# Mutating a nanobody against a VOC domain-containing protein

Target, a VOC domain-containing protein: MNLNQITLPVSDLKKAIRFYQQLGFILIVDSPHYARFECPDGQATFSLSYETAAYNNGAVIYFEHEKLDEWVAVLKEKGVVFDQDPTDQTYLWREAILHDPSGNKIKLYWAGDNRRFPPWRVNKANP

Starting nanobody, numbered sequentially along the chain: QVQLVETGGGLVQAGGSLRLSCAASGNISSIDHMGWFRQAPGKQRELVAAITSSGKTNYADSVKGRFTISRDNTKGSVYLQMNSLKPEDTAVYYCAASEFFTLLGDDSYWGRGTQVTVSS

In silico complex, binder last:
């Protein structure tokens, strides 16, 4: 099995589409209440689904980029405002935080090998 | 449908201060991001500072600690307090506004600019 697609609830589909296009994602499906994007790198996709009401989305969506700081710098030059600039975390990830137009929390990050193989990986203890 | 008018530019000595103001008029209720860009002769236009309707801010590294952006959502105004000015801050300063999360989109609104000149 493989996790390679997610759907985000959005309250304004046109604004949300423009937000993810401005981040650099590629629109591949555009319907009245639904949009799908592919990433410039890799095989994962994500979608936007129009919702008339959503008071809170508890999921946090991560988009990786090896050159995280350069990616964030380009976005900031366009006037994007981050809740957190790229910051090293104690779990060995580097993360920036923002919210999309519908309040979905987004992390732009880089973790390299520490995404799958952190020093505390539980399967490492089992083999 | 949004008009932006900048004021407060002028000539100032190095180490001095200026306060720029930008008044937005027209259909401003959908504006989310506002900010300041600047362009020196022969240079690319660059972001100086951005602010959201909720008051979150972003500054260019070259102005952090010296410049402060603020916003009056009631008046539809954005301000740039510029302290400790340097000759390299000399530029035309442009106010920008957008309904979207970037200020460099096709739908962004721009003022005509105000000249800031910092003498050594």
């Amino acid at each position: 099995m493989n996790l390679n697609q997610i759907t985000l609830p959005v309250s304004d589909l046109k604004k949300a589409i423009r937000f993810y296009q401005q981040l650099g994602f590629i629109l591949i499906v555009d319907s009245p209440h639904y949009a799908r994007f592919e990433c410039p790198d890799g095989q994962a996709t994500f979608s936007l689904s129009y919702e008339t009401a959503a008071y809170n989305n508890g999921a946090v969506i991560y988009f990786e980029h090896e050159k995280l700081d350069e990616w964030v710098a380009v976005l900031k030059e366009k006037g994007v405002v981050f809740d957190q600039d790229p910051t090293d975390q104690t779990y060995l990830w580097r993360e920036a935080i923002l919210h999309d137009p519908s309040g979905n929390k987004i992390k732009l990050y880089w973790a390299g090998d520490n995404r799958r193989f952190p020093p505390w990986r539980v399967n490492k203890a089992n083999p | 449908q949004v008009q932006l008018v900048e004021t407060g530019g002028g000539l100032v000595q190095a180490g001095g201060s200026l306060r720029l103001s930008c008044a937005a008029s027209g259909n401003i209720s959908s504006i989310d991001h506002m900010g300041w860009f600047r362009q020196a002769p022969g240079k690319q236009r660059e972001l100086v500072a951005a602010i959201t309707s909720s008051g979150k801010t972003n500054y260019a590294d070259s102005v952090k600690g010296r410049f402060t952006i603020s916003r009056d959502n009631t008046k539809g105004s954005v301000y740039l307090q510029m302290n400790s000015l340097k000759p390299e801050d000399t530029a035309v300063y442009y106010c920008a506004a957008s309904e979207f999360f970037t200020l460099l989109g096709d739908d962004s609104y721009w003022g005509r600019g105000t000249q800031v000149t910092v003498s050594s």

None of these binders was made or assayed, and every structure and binding effect is a prediction.

## Step 1: T102A/L104F

In the binder's CDR3, T102 hydrogen-bonded to target Q22 and lay against K78 and V80, while L104 touched K78 and paired with it backbone to backbone. Mutating both produced much weaker predicted binding. The variant could not be placed reliably on the target, and neither mutation could be singled out. The starting design remained the running best.

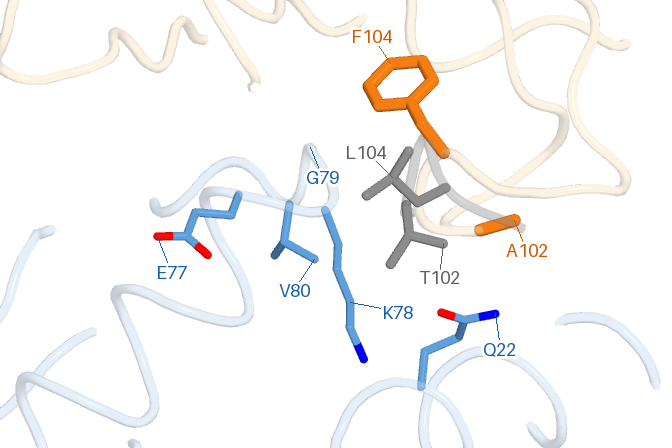
T102A/L104F overlaid on the earlier pose near target Q22, K78 and V80, with old side chains gray, new ones orange and target residues blue. Each close-up shows one of several predicted models, with close polar atoms joined by dashes; the text follows the consensus of the predictions, so the two can differ.

## Step 2: T102Y

T102, with its hydrogen bond to target Q22, was next mutated alone. In predicted binding, the variant had the advantage over the running best. Y102 gave up that bond but rested against target R18 and Q22, and binder F100 reached target K14. The broad ring probably covered those long side chains better than threonine could. T102Y was carried forward.

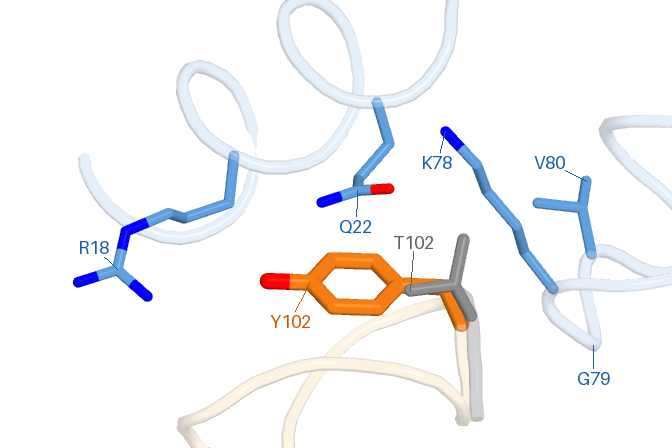
T102Y near target R18, Q22 and K78.

## Step 3: H33N/F101L

H33 in CDR1 only grazed target G79 and V81, and F101 in CDR3 lay against target F19 and P101. Predicted affinity after H33N/F101L stood far above that of the running best.

N33 hydrogen-bonded to the backbone of target G79. L101 nestled among target F19, Q22, L23 and V80, and its backbone bonded to Q22, with which binder Y102 also gained hydrogen bonds. Leucine may have fitted this largely hydrophobic patch better than a rigid ring, although the gain belonged to the pair. Both were kept.

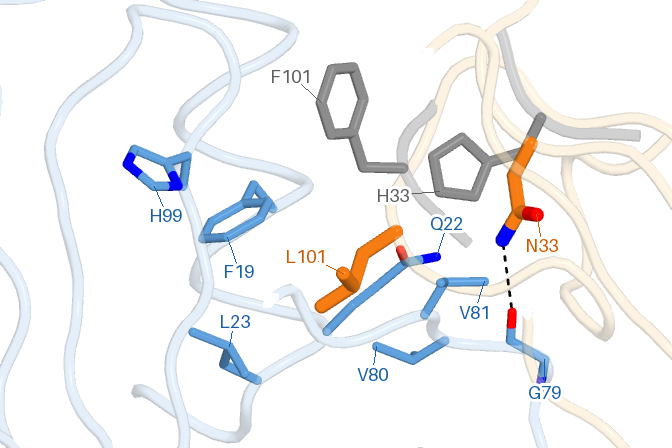
H33N/F101L near target F19, Q22, L23, G79 and V80.

## Step 4: S30D/Y102S

S30 in CDR1 skimmed target K15. Y102 by now hydrogen-bonded with target Q22 and also touched L75, K78 and V80. In the model, S30D/Y102S appeared to leave the binder about as good at binding as before.

D30 stayed peripheral. S102 kept the backbone bond to Q22 and added a bond to the target K78 backbone, perhaps offsetting the missing ring and the backbone bonds lost at binder E99 and L104. Neither mutation was kept.

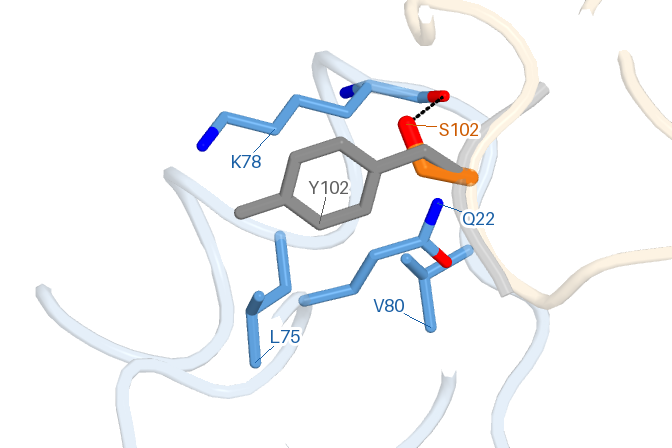
Y102S near target Q22, L75, K78 and V80.

## Step 5: N33H/Y102I

This step replaced N33, bonded to target G79, and Y102, which spanned target Q22, L75, K78 and V80. The resulting binder was predicted to bind about as tightly as the running best.

H33 lost the G79 bond, while I102 retained the backbone bond to Q22 and contact with Q22 and K78. Neither the G79 bond nor the ring seemed indispensable, unless the mutations compensated for each other. The running best stood.

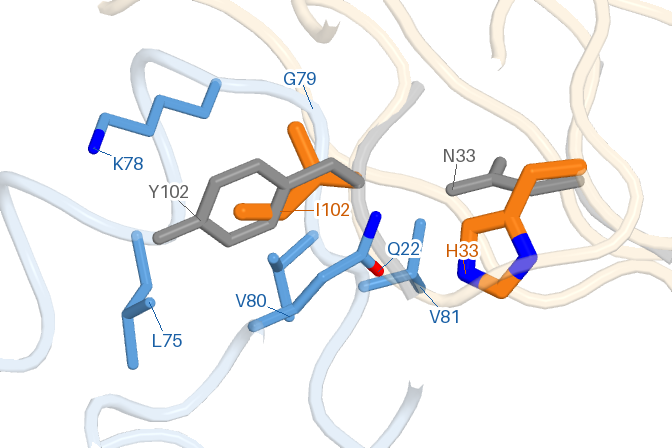
N33H/Y102I near target Q22, K78, G79 and V81.

## Step 6: N58Y

N58 in CDR2 hydrogen-bonded to the backbones of target K76 and V80 and touched K76 and V81. For the N58Y variant, computed affinity declined sharply.

Y58 kept only contact with K76, and binder A50 came away from target G79. A compact amide can both donate and accept hydrogen bonds close to a backbone, and tyrosine was probably too large to take over that role. N58 stayed.

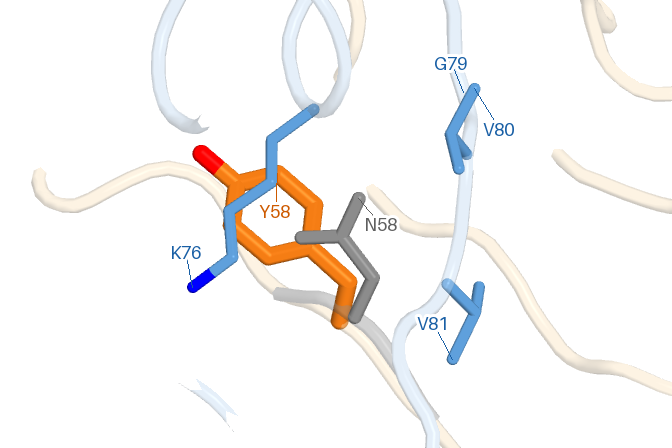
N58Y near target K76, V80 and V81.

## Step 7: N33T

N33, the partner of the target G79 backbone, was changed on its own. This produced far weaker modelled binding.

T33 hardly reached G79, and binder L101 lost its hold on target Q22 and L23. Since histidine had also lacked the G79 bond at little apparent cost, the disturbance at L101 was the likelier cause. N33 stayed.

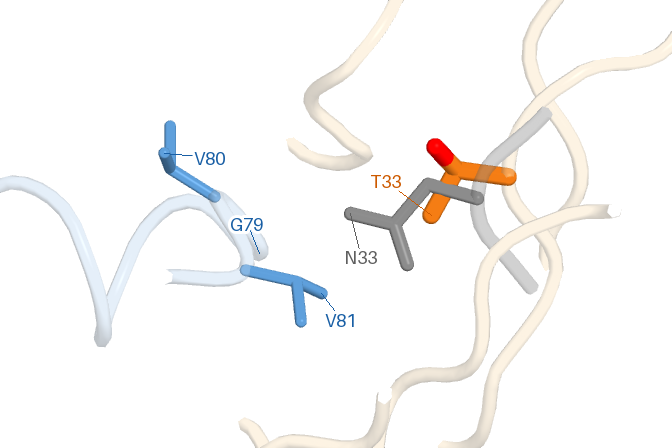
N33T near target G79, V80 and V81.

## Step 8: F100N/L104Y

In CDR3, F100 lay against target K15 and R18, and L104 held its backbone bond and contact with target K78. Against the running best, the predicted advantage went to F100N/L104Y.

N100 touched only R18, and Y104 made the same contacts as leucine. Both side chains were more polar, which might suit this charged surface, but no new contact accounted for the gain. Both were carried forward.

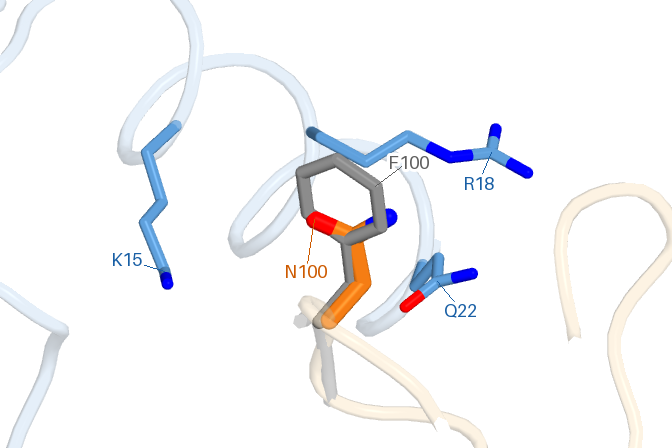
F100N near target K15, R18 and Q22.

## Step 9: N58Y/Y104K

N58 still bonded to the target K76 and V80 backbones, and Y104 to that of K78. Computed affinity after N58Y/Y104K stood below that of the running best.

Y58 again lost both bonds, and binder N33 lost its bond to target G79, while K104 preserved the K78 contacts. Given step 6, N58Y was the likelier cause, and lysine's own effect remained unclear. Neither was kept.

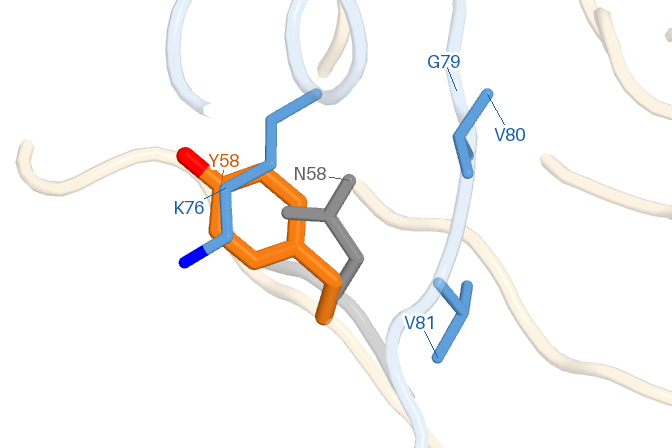
N58Y near target K76, G79 and V80.

## Step 10: N100F

N100, resting on target R18, was returned to phenylalanine. In the model, this appeared to leave the binder no better or worse at binding.

F100 regained contact with target K15 without evident benefit. Because this variant differed from the step 3 design only by L104Y, it pointed to that mutation as the main source of the gain in step 8. N100 stayed.

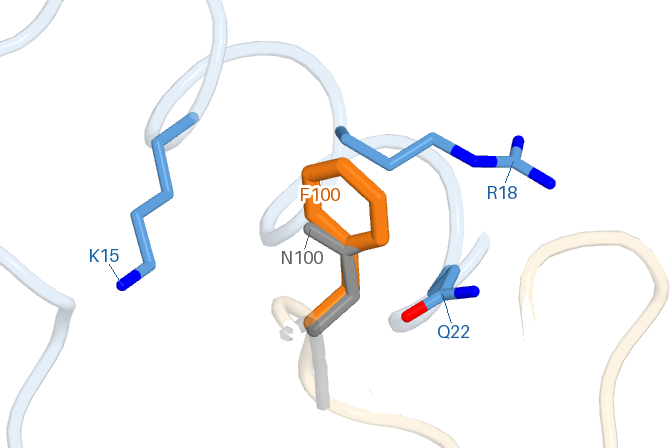
N100F near target K15, R18 and Q22.

## Step 11: Y104D

Y104 lay against target K78 and shared a backbone bond with it. With aspartate there, the binder was predicted to bind more loosely than the running best.

D104 touched K78 but lost the bond and formed no salt bridge. Binder N58 and L101 lost bonds to target V80 and Q22, and binder N100 moved from target R18 to the K15 backbone. This rearrangement may have cost more than its new contacts repaid. Y104 stayed.

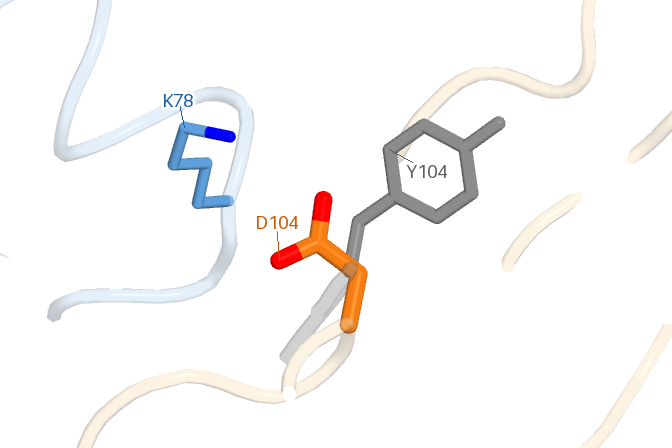
Y104D beside target K78.

## Step 12: I51M

I51 in CDR2 only brushed target V81. For the I51M variant, predicted affinity held roughly steady. M51 was just as marginal, so the position probably contributed little to the interface. The mutation was dropped.

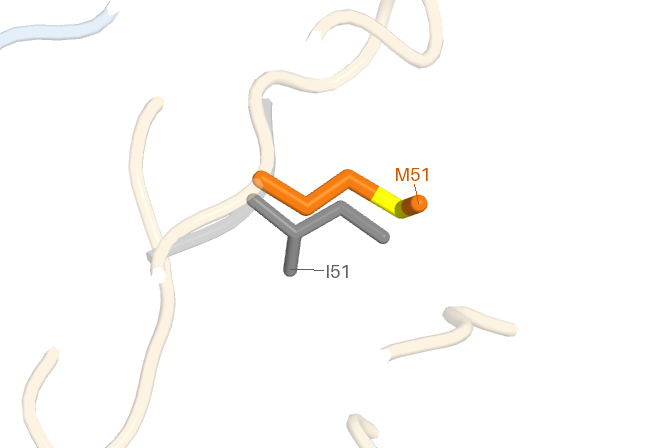
I51M, with no target residue near enough to draw.

## Step 13: Y104F

Y104, still against target K78, was stripped of its hydroxyl. This produced much weaker predicted binding, and no dependable bound structure emerged.

The hydroxyl had made no identified bond, so the contacts did not explain the drop. Notably, the step 1 variant had also carried F104. The running best was unchanged.

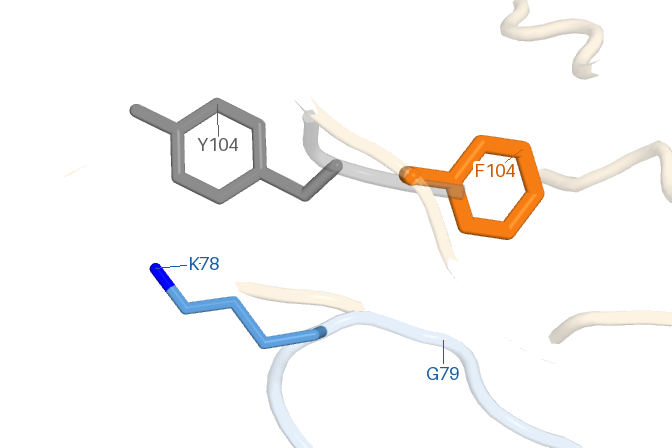
Y104F overlaid on the earlier pose near target K78 and G79.

## Step 14: A50P/L103N

A50 in CDR2 and L103 in CDR3 both lay against target G79, and L103 also made a backbone bond with K78. In predicted binding, the running best had a large advantage over A50P/L103N.

The variant's position on the target was uncertain. Proline may have distorted the strand, or asparagine may have removed useful hydrophobic contact, but the two effects could not be separated. Both were dropped.

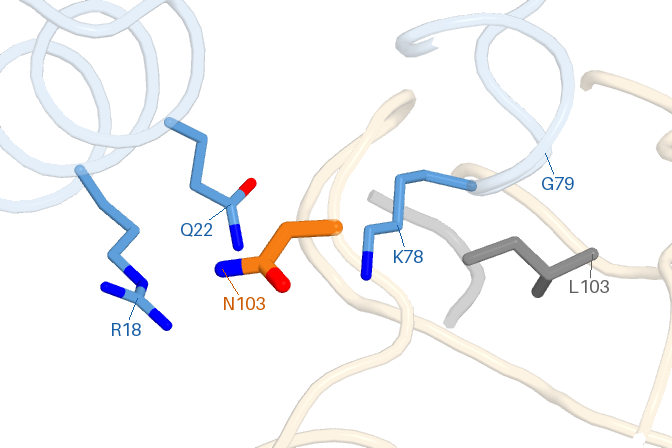
L103N overlaid on the earlier pose near target Q22, K78 and G79.

## Step 15: N100Q/Y104D

N100 rested on target R18, and Y104 paired with the target K78 backbone. Predicted affinity after N100Q/Y104D stood above that of the running best.

Q100 still touched R18, and this time D104 kept the K78 backbone bond, although binder Y102 lost contact with target L75 and V80. Only N100Q distinguished this variant from that of step 11, so the longer amide may have let the loop accommodate aspartate without shifting. Whether it would help alongside tyrosine was untested. Both were carried forward.

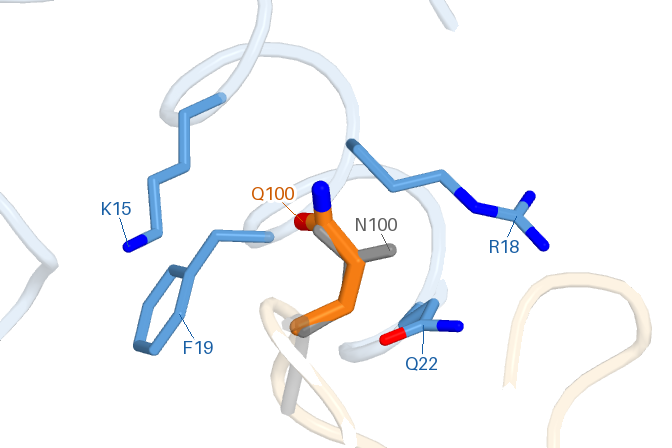
N100Q near target K15, R18 and Q22.

## Step 16: L103M

L103 covered target G79 and bonded to the K78 backbone. In the model, L103M appeared to leave the binder worse at binding.

M103 kept both contacts, but binder N33 and D104 lost their bonds to target G79 and K78. The longer, unbranched side chain may have unsettled its neighbours. L103 stayed.

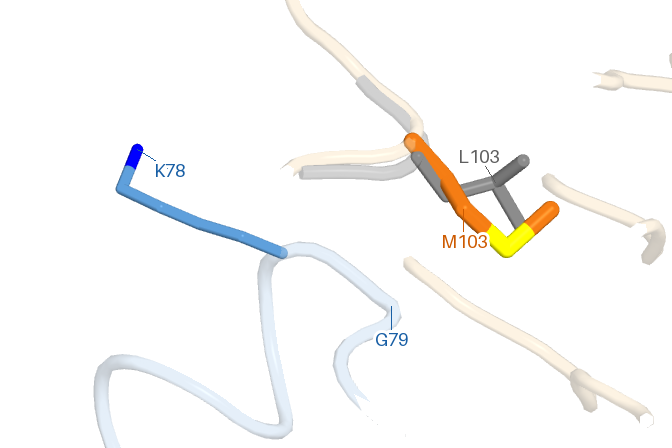
L103M near target K78 and G79.

## What the predictions favor against this target

The best design came from step 15. It carried H33N/F100Q/F101L/T102Y/L104D and was predicted to bind far better than the start, with a confidently modelled interface.

Final nanobody: QVQLVETGGGLVQAGGSLRLSCAASGNISSIDNMGWFRQAPGKQRELVAAITSSGKTNYADSVKGRFTISRDNTKGSVYLQMNSLKPEDTAVYYCAASEQLYLDGDDSYWGRGTQVTVSS

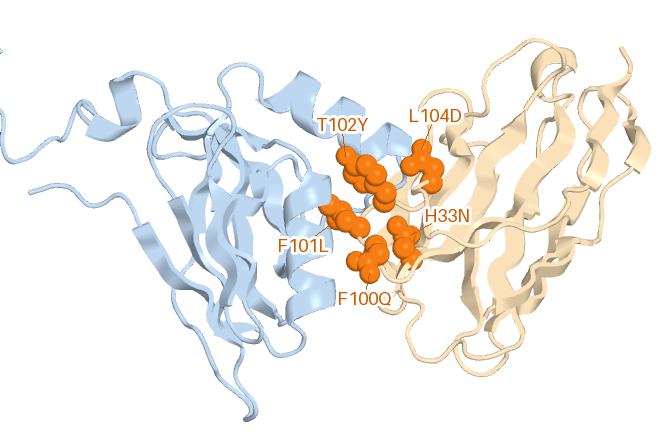
The final complex, with the target pale blue, the binder pale orange and mutated side chains as orange spheres.

The predictions favored a binder that met the target's exposed backbone from K76 to V80 with hydrogen bonds. Small amides at binder positions 33 and 58 supplied these, along with the backbones of 103 and 104. Leucine at 101 covered the patch around target F19, L23 and V80, and leucine at 103 covered G79. Binder D107 retained a salt bridge with target R18.

Tyrosine beat threonine at binder position 102, though serine and isoleucine were tolerated in later pairs that preserved the backbone bond to target Q22. Positions 100 and 104 were best chosen together: tyrosine at 104 suited either asparagine or phenylalanine at 100, whereas aspartate was favored only with glutamine.

The predictions argued against tyrosine at 58, threonine at 33, methionine at 103, phenylalanine at 104 and the A50P/L103N pair. Mutations at peripheral positions 30 and 51 showed no benefit.